The target is a HAD-IA family hydrolase from Bacillota: MKYKLVIFDLDGTLLNTLDDLVDSTNYALSKNHLPTRTLNEICSFVGNGIRKLIERSLPEGSSDTVVNQVHLDFTDYYIDHCNDKTTAYPGIVELLEKLKKLGVHSAVVSNKADDAVKQLCNLYFSNVIDFALGHKVGVPCKPEPDSVFMVLDEFSCEKSEAVFVGDSDIDIQTARNSGMDCICVSWGFREAEFLKKKGATTIISSPDELIGYLV

The starting design is a 93-residue minibinder: QEKERYQFIFEGESRGKSGNFRLKPFPTKVKVLMAYGDNMLLKQFPSSDMSFDEILEEVKDIVRENQEIFIGDDEELLNEILDRIEEFIRRVQ

The site is mostly helical. Target residues H71, L72, T75 and I79 offer a surface to pack against, beside the acidic D76 and D80, with R51 and the loop residue V137 also within reach. All structures and binding outcomes here are computational predictions, not measurements. Each variant is built on and compared with the baseline, the best design so far.

## Variant 1: D38Y

Is D38Y predicted to favour or disfavour binding? It disfavours it.

The binder's loop residue D38 forms a salt bridge with target R51. Tyrosine replaces that negative charge with a bulky neutral ring, and the variant cannot be placed reliably on the target. The lost charge pairing is a plausible cause.

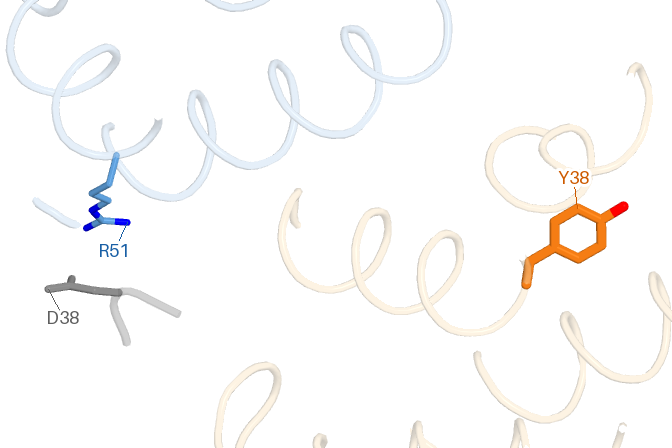
D38Y laid onto the earlier design's pose near target R51, with the old side chain gray, the new one orange and the target blue. Here and below, any dashes link polar atoms that lie close in one sampled model; the text goes by what most predictions agree on, which may be fewer bonds.

## Variant 2: E4R/D38L

What is E4R/D38L likely to do to binding? Likely diminish it.

Binder E4 lies in a loop without lasting target contact, while leucine at 38 cannot form the salt bridge to target R51. No dependable complex emerges. Losing the aspartate again looks responsible, though the charge reversal at 4 may contribute.

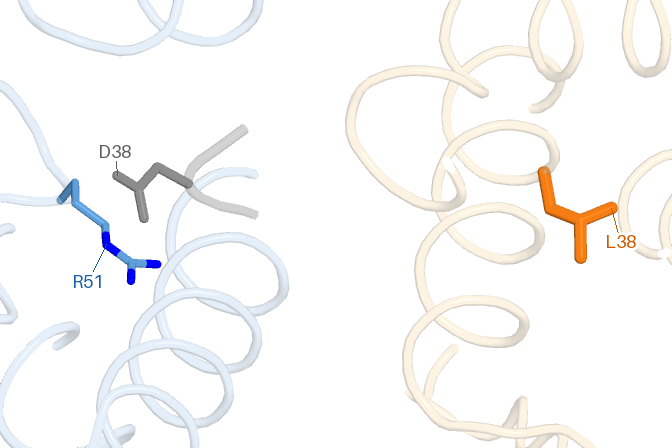
D38L laid onto the earlier pose, with target R51.

## Variant 3: K29R/L33H

What does K29R/L33H do to predicted affinity? It lowers it.

On binder strand 3, K29 pairs with target D80, and L33 rests against target L72, T75 and D76. Arginine preserves the charge, whereas histidine puts a polar ring in place of a hydrocarbon. That makes L33H the likelier cause, but the substitutions come together and their new contacts are uncertain.

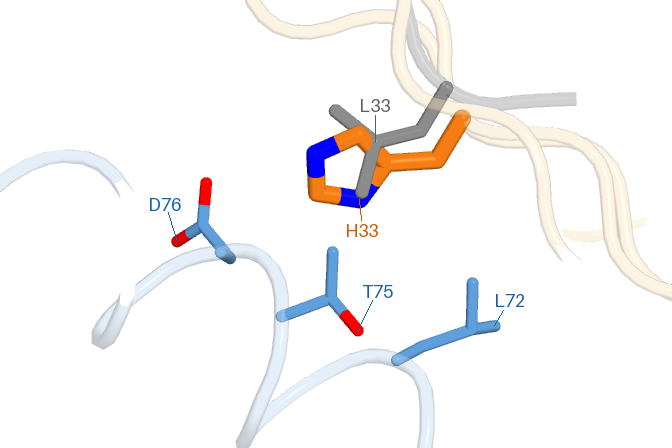
L33H with target L72, T75 and D76.

## Variant 4: L42R/Q44F

Is predicted binding gained or reduced with L42R/Q44F? Reduced.

On binder strand 4, L42 lies against target T75, I79 and D115, and Q44 donates or accepts a hydrogen bond with target Q119. Arginine brings charge into a packing position, and the phenylalanine ring cannot replace that bond. Either could explain why the variant has no convincing placement.

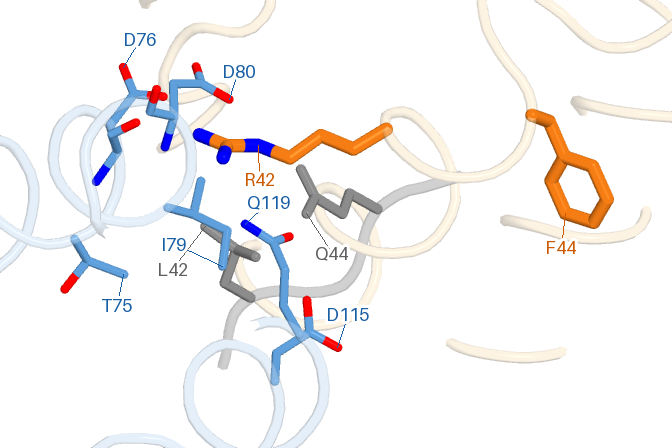
L42R/Q44F laid onto the earlier pose, with target T75, D76, I79, D80, D115 and Q119.

## Variant 5: M40S/Q44Y

Is M40S/Q44Y expected to compromise binding relative to the baseline? Yes, it compromises it.

Binder M40, on strand 4, covers target H71, L72 and T75. Serine is probably too short and polar to do the same, and tyrosine at 44 may disturb the hydrogen bond to target Q119. The bound arrangement is unresolved, and the effects cannot be separated.

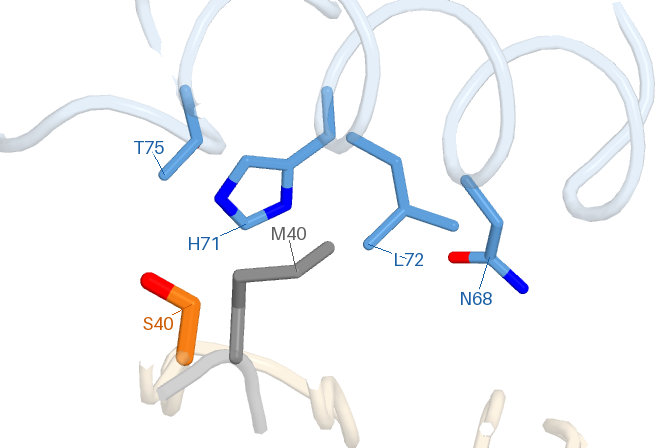
M40S with target N68, H71, L72 and T75.

## Variant 6: N39I

Does N39I favour or disfavour modelled binding? It disfavours it.

Binder N39, on strand 4, touches target V137. Isoleucine might seem a natural partner for valine, yet the variant finds no reliable fit. The contacts do not explain this, although asparagine may better support the adjoining loop's shape.

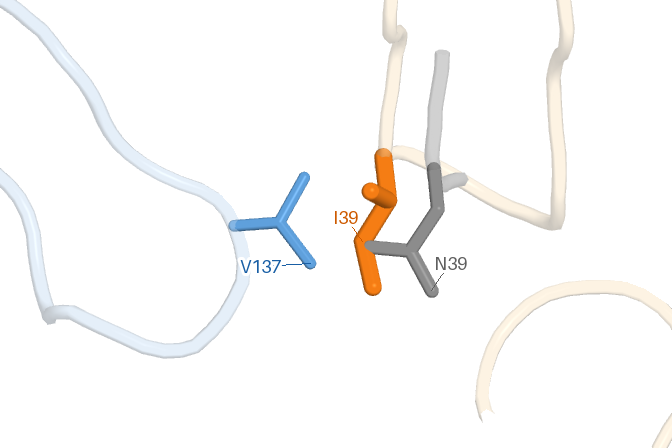
N39I with target V137.

## Variant 7: L33F

What is L33F likely to do to binding? Likely diminish it.

Phenylalanine keeps binder position 33 hydrophobic, but the complex becomes uncertain. Leucine's fit against target L72, T75 and D76 therefore seems to depend on size and shape too. The starting design remains the baseline.

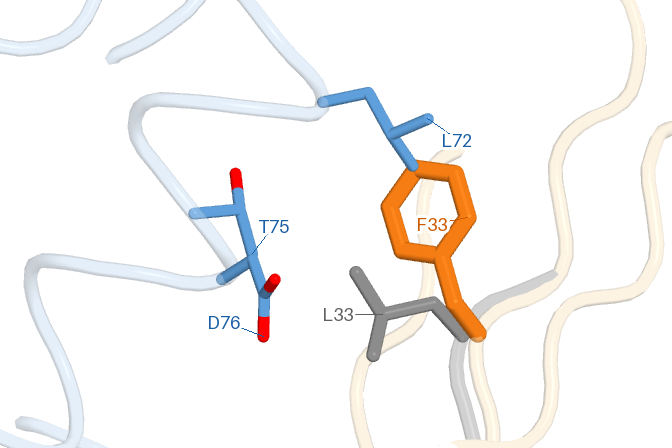
L33F laid onto the earlier pose, with target L72, T75 and D76.

## Variant 8: K31R

What does K31R do to the binder's computed affinity? It raises it.

On binder strand 3, lysine and arginine alike form salt bridges with target D76 and D80 and a hydrogen bond to the D76 backbone. Arginine's broad guanidinium group may engage these acids with better geometry. Elsewhere, binder N20 now meets target L72, while binder N39 and Q44 lose contact with target V137 and Q119, respectively. K31R is carried forward.

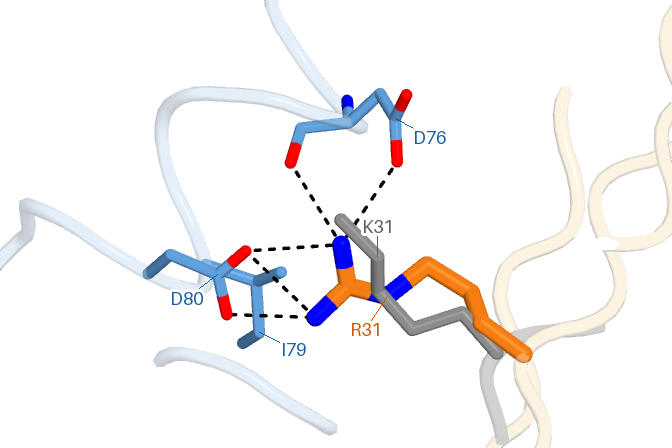
Binder K31R with target D76, I79 and D80.

## Variant 9: N20I/M40L

Is predicted binding gained or reduced with N20I/M40L? Gained, by a large margin.

On binder strand 2, N20 touches only target L72, whereas I20 also reaches N68 and Q69. Binder L40 retains methionine's contacts with target H71, L72 and T75, and binder D38 now nestles against target R51. Isoleucine's wider nonpolar coverage plausibly helps, though this pair alone cannot assign credit. Both substitutions enter the baseline.

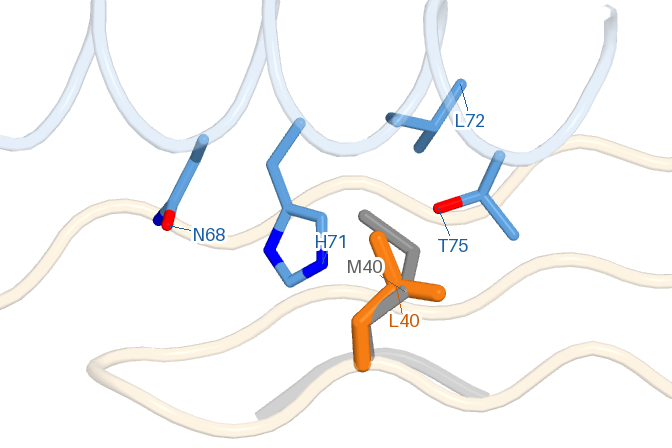
M40L with target N68, H71, L72 and T75.

## Variant 10: G37Y/L40H

Is G37Y/L40H expected to compromise binding? Yes, severely.

The backbone of binder G37 hydrogen-bonds to target R51, and tyrosine may strain or crowd this loop. Histidine at 40 puts a polar ring where leucine meets target H71, L72 and T75. With no trustworthy complex to inspect, either or both could be responsible.

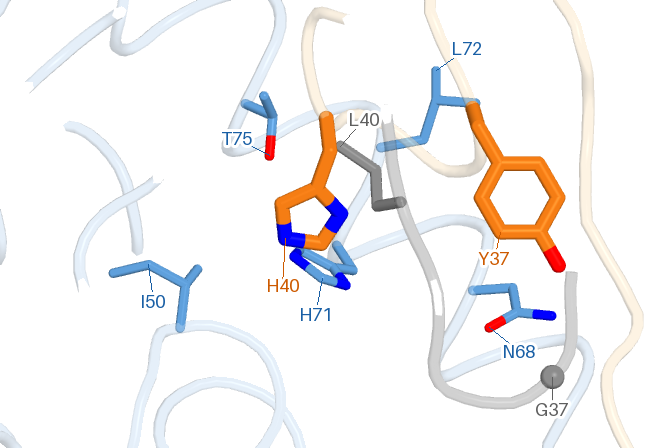
G37Y/L40H laid onto the earlier pose, with target I50, N68, H71, L72 and T75.

## Variant 11: D83N

Is D83N predicted to favour or disfavour binding? It does neither to any meaningful degree.

Binder position 83, on helix 2, has no persistent target contact as aspartate or asparagine, so its charge probably matters little to the interface. The substitution is not kept.

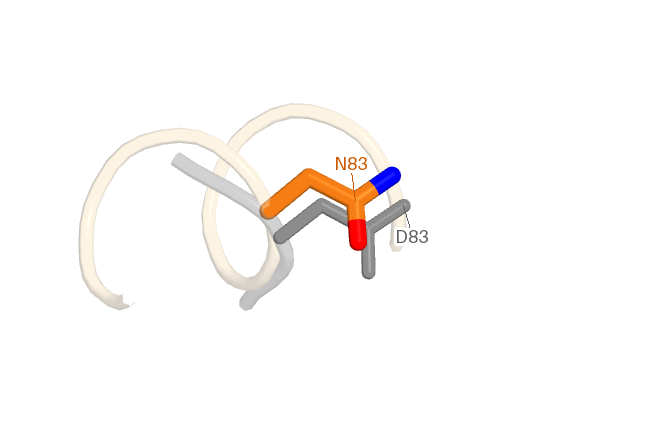
D83N, with no target residue close enough to draw.

## Variant 12: L40M

What is L40M likely to do to binding? Likely enhance it.

The restored methionine touches target H71, L72 and T75, just as leucine does, but its flexible, unbranched chain may follow that surface more closely. L40M is kept. The baseline now differs from variant 8 only by N20I, which therefore earns the credit for the gain in variant 9.

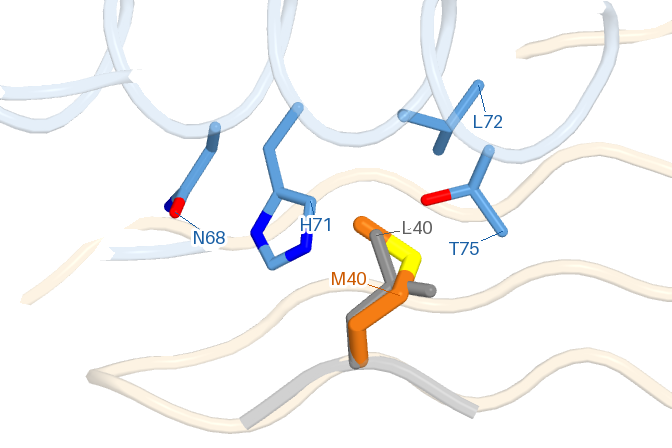
L40M with target N68, H71, L72 and T75.

## Variant 13: G19F/P25L

What does G19F/P25L do to predicted affinity? It raises it.

Both positions lie on binder strand 2. G19 only grazes target N68, and F19, P25 and L25 all lack stable target contacts, so the benefit is probably indirect. Glycine and proline generally suit strands poorly, and replacing them may steady this one.

Elsewhere, binder Q1 gains contact with target D80, binder K29 regains its salt bridge to that residue, and binder S18 meets target T65. Binder Q7 loses a hydrogen bond to target Q69. Both substitutions are carried forward, their separate contributions unknown.

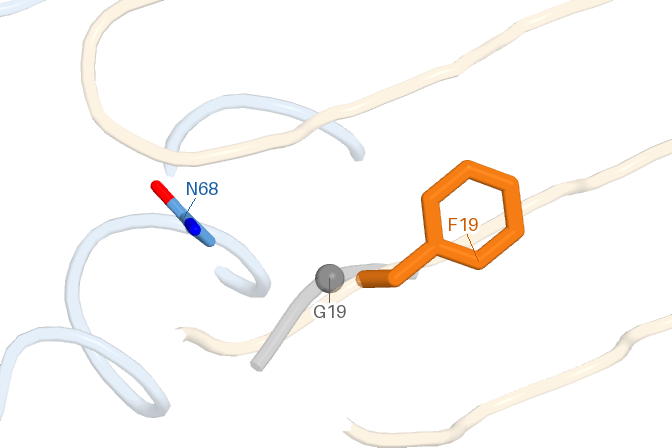
G19F with target N68.

## Variant 14: L33W/G37E

Is modelled binding gained or reduced with L33W/G37E? Sharply reduced.

Binder W33 still touches target L72, T75 and D76, and E37 keeps the backbone hydrogen bond to target R51. Around them, binder K24 and L42 lose packing against target D76 and D115, respectively. Binder S18 gains a hydrogen bond to target N68, binder L41 meets target V137, and binder R22 parts from the like-charged target K31, all without offsetting the loss. Tryptophan's bulk may shift the interface, but the added charge at 37 could also matter.

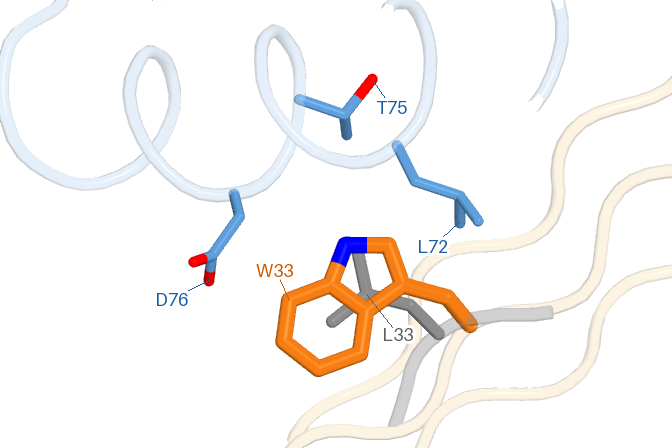
L33W with target L72, T75 and D76.

## Variant 15: L33H

Is L33H alone expected to compromise binding relative to the baseline? Yes, greatly.

Binder H33 keeps leucine's contacts with target L72 and D76 but loses T75. Binder S18 also leaves target T65, and binder I20 leaves target N68 and Q69. A poorly fitting polar ring here seems to loosen strand 2's hold as well, supporting the suspicion raised by variant 3.

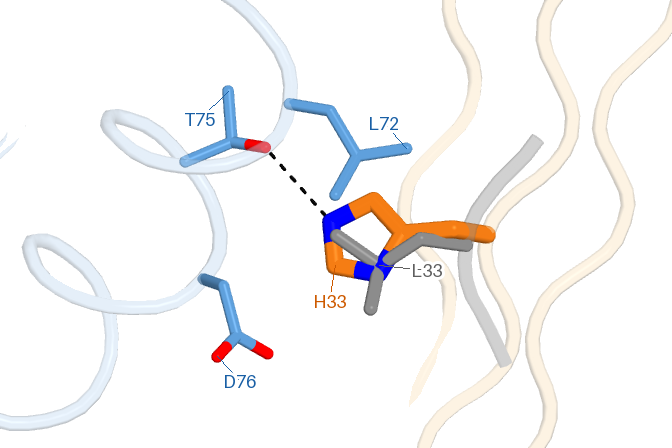
L33H with target L72, T75 and D76.

## Variant 16: L33R/F70R

Is L33R/F70R predicted to favour or disfavour binding? It strongly disfavours it.

Binder L33 sits against target L72, T75 and D76, and F70, on binder helix 1, against target V137. Both become charged, and no credible complex results. Although target D76 offers arginine a potential partner, lost hydrophobic packing probably outweighs it. Neither substitution is tested alone, and neither is kept.

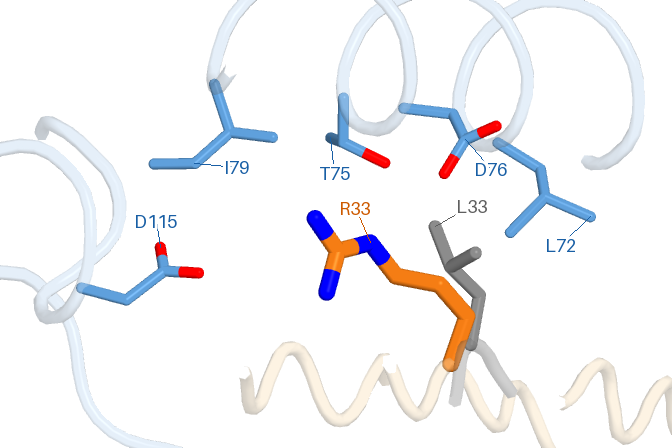
L33R with target L72, T75, D76, I79 and D115.

## What the target wants

The best design overall is variant 13, which carries G19F/N20I/P25L/K31R and is predicted to bind far better than the start: QEKERYQFIFEGESRGKSFIFRLKLFPTKVRVLMAYGDNMLLKQFPSSDMSFDEILEEVKDIVRENQEIFIGDDEELLNEILDRIEEFIRRVQ

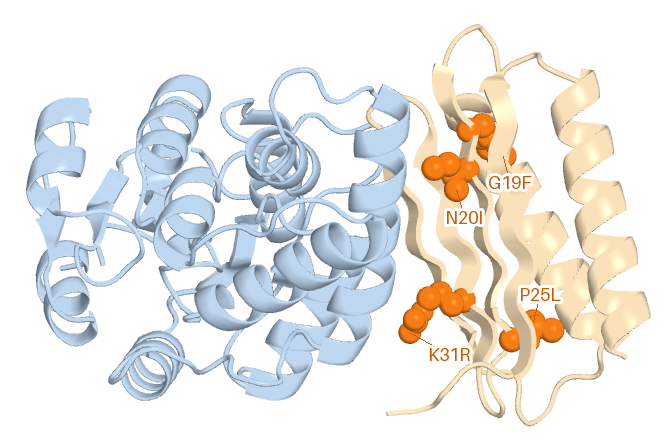
The final complex, with the target pale blue, the binder pale orange and side chains that differ from the start as orange spheres.

The predictions favour nonaromatic, hydrophobic side chains against the target's helical surface from N68 to I79. On the binder, that means isoleucine at 20, leucine at 33 and methionine in preference to leucine at 40. Binder L42 extends this packing and F70 meets target V137, though both are tested only in paired substitutions.

Around that centre, the predictions favour complementary charges: binder R31 against target D76 and D80, and binder D38 against target R51. They also favour keeping binder N39, and replacing the glycine and proline of strand 2 together.

The substitutions they warn against are rings at binder position 33, uncharged replacements for D38 and isoleucine at 39. On the weaker evidence of paired substitutions, they also discourage replacing G37 or Q44, placing polar residues at 40, and putting arginine at 33, 42 or 70.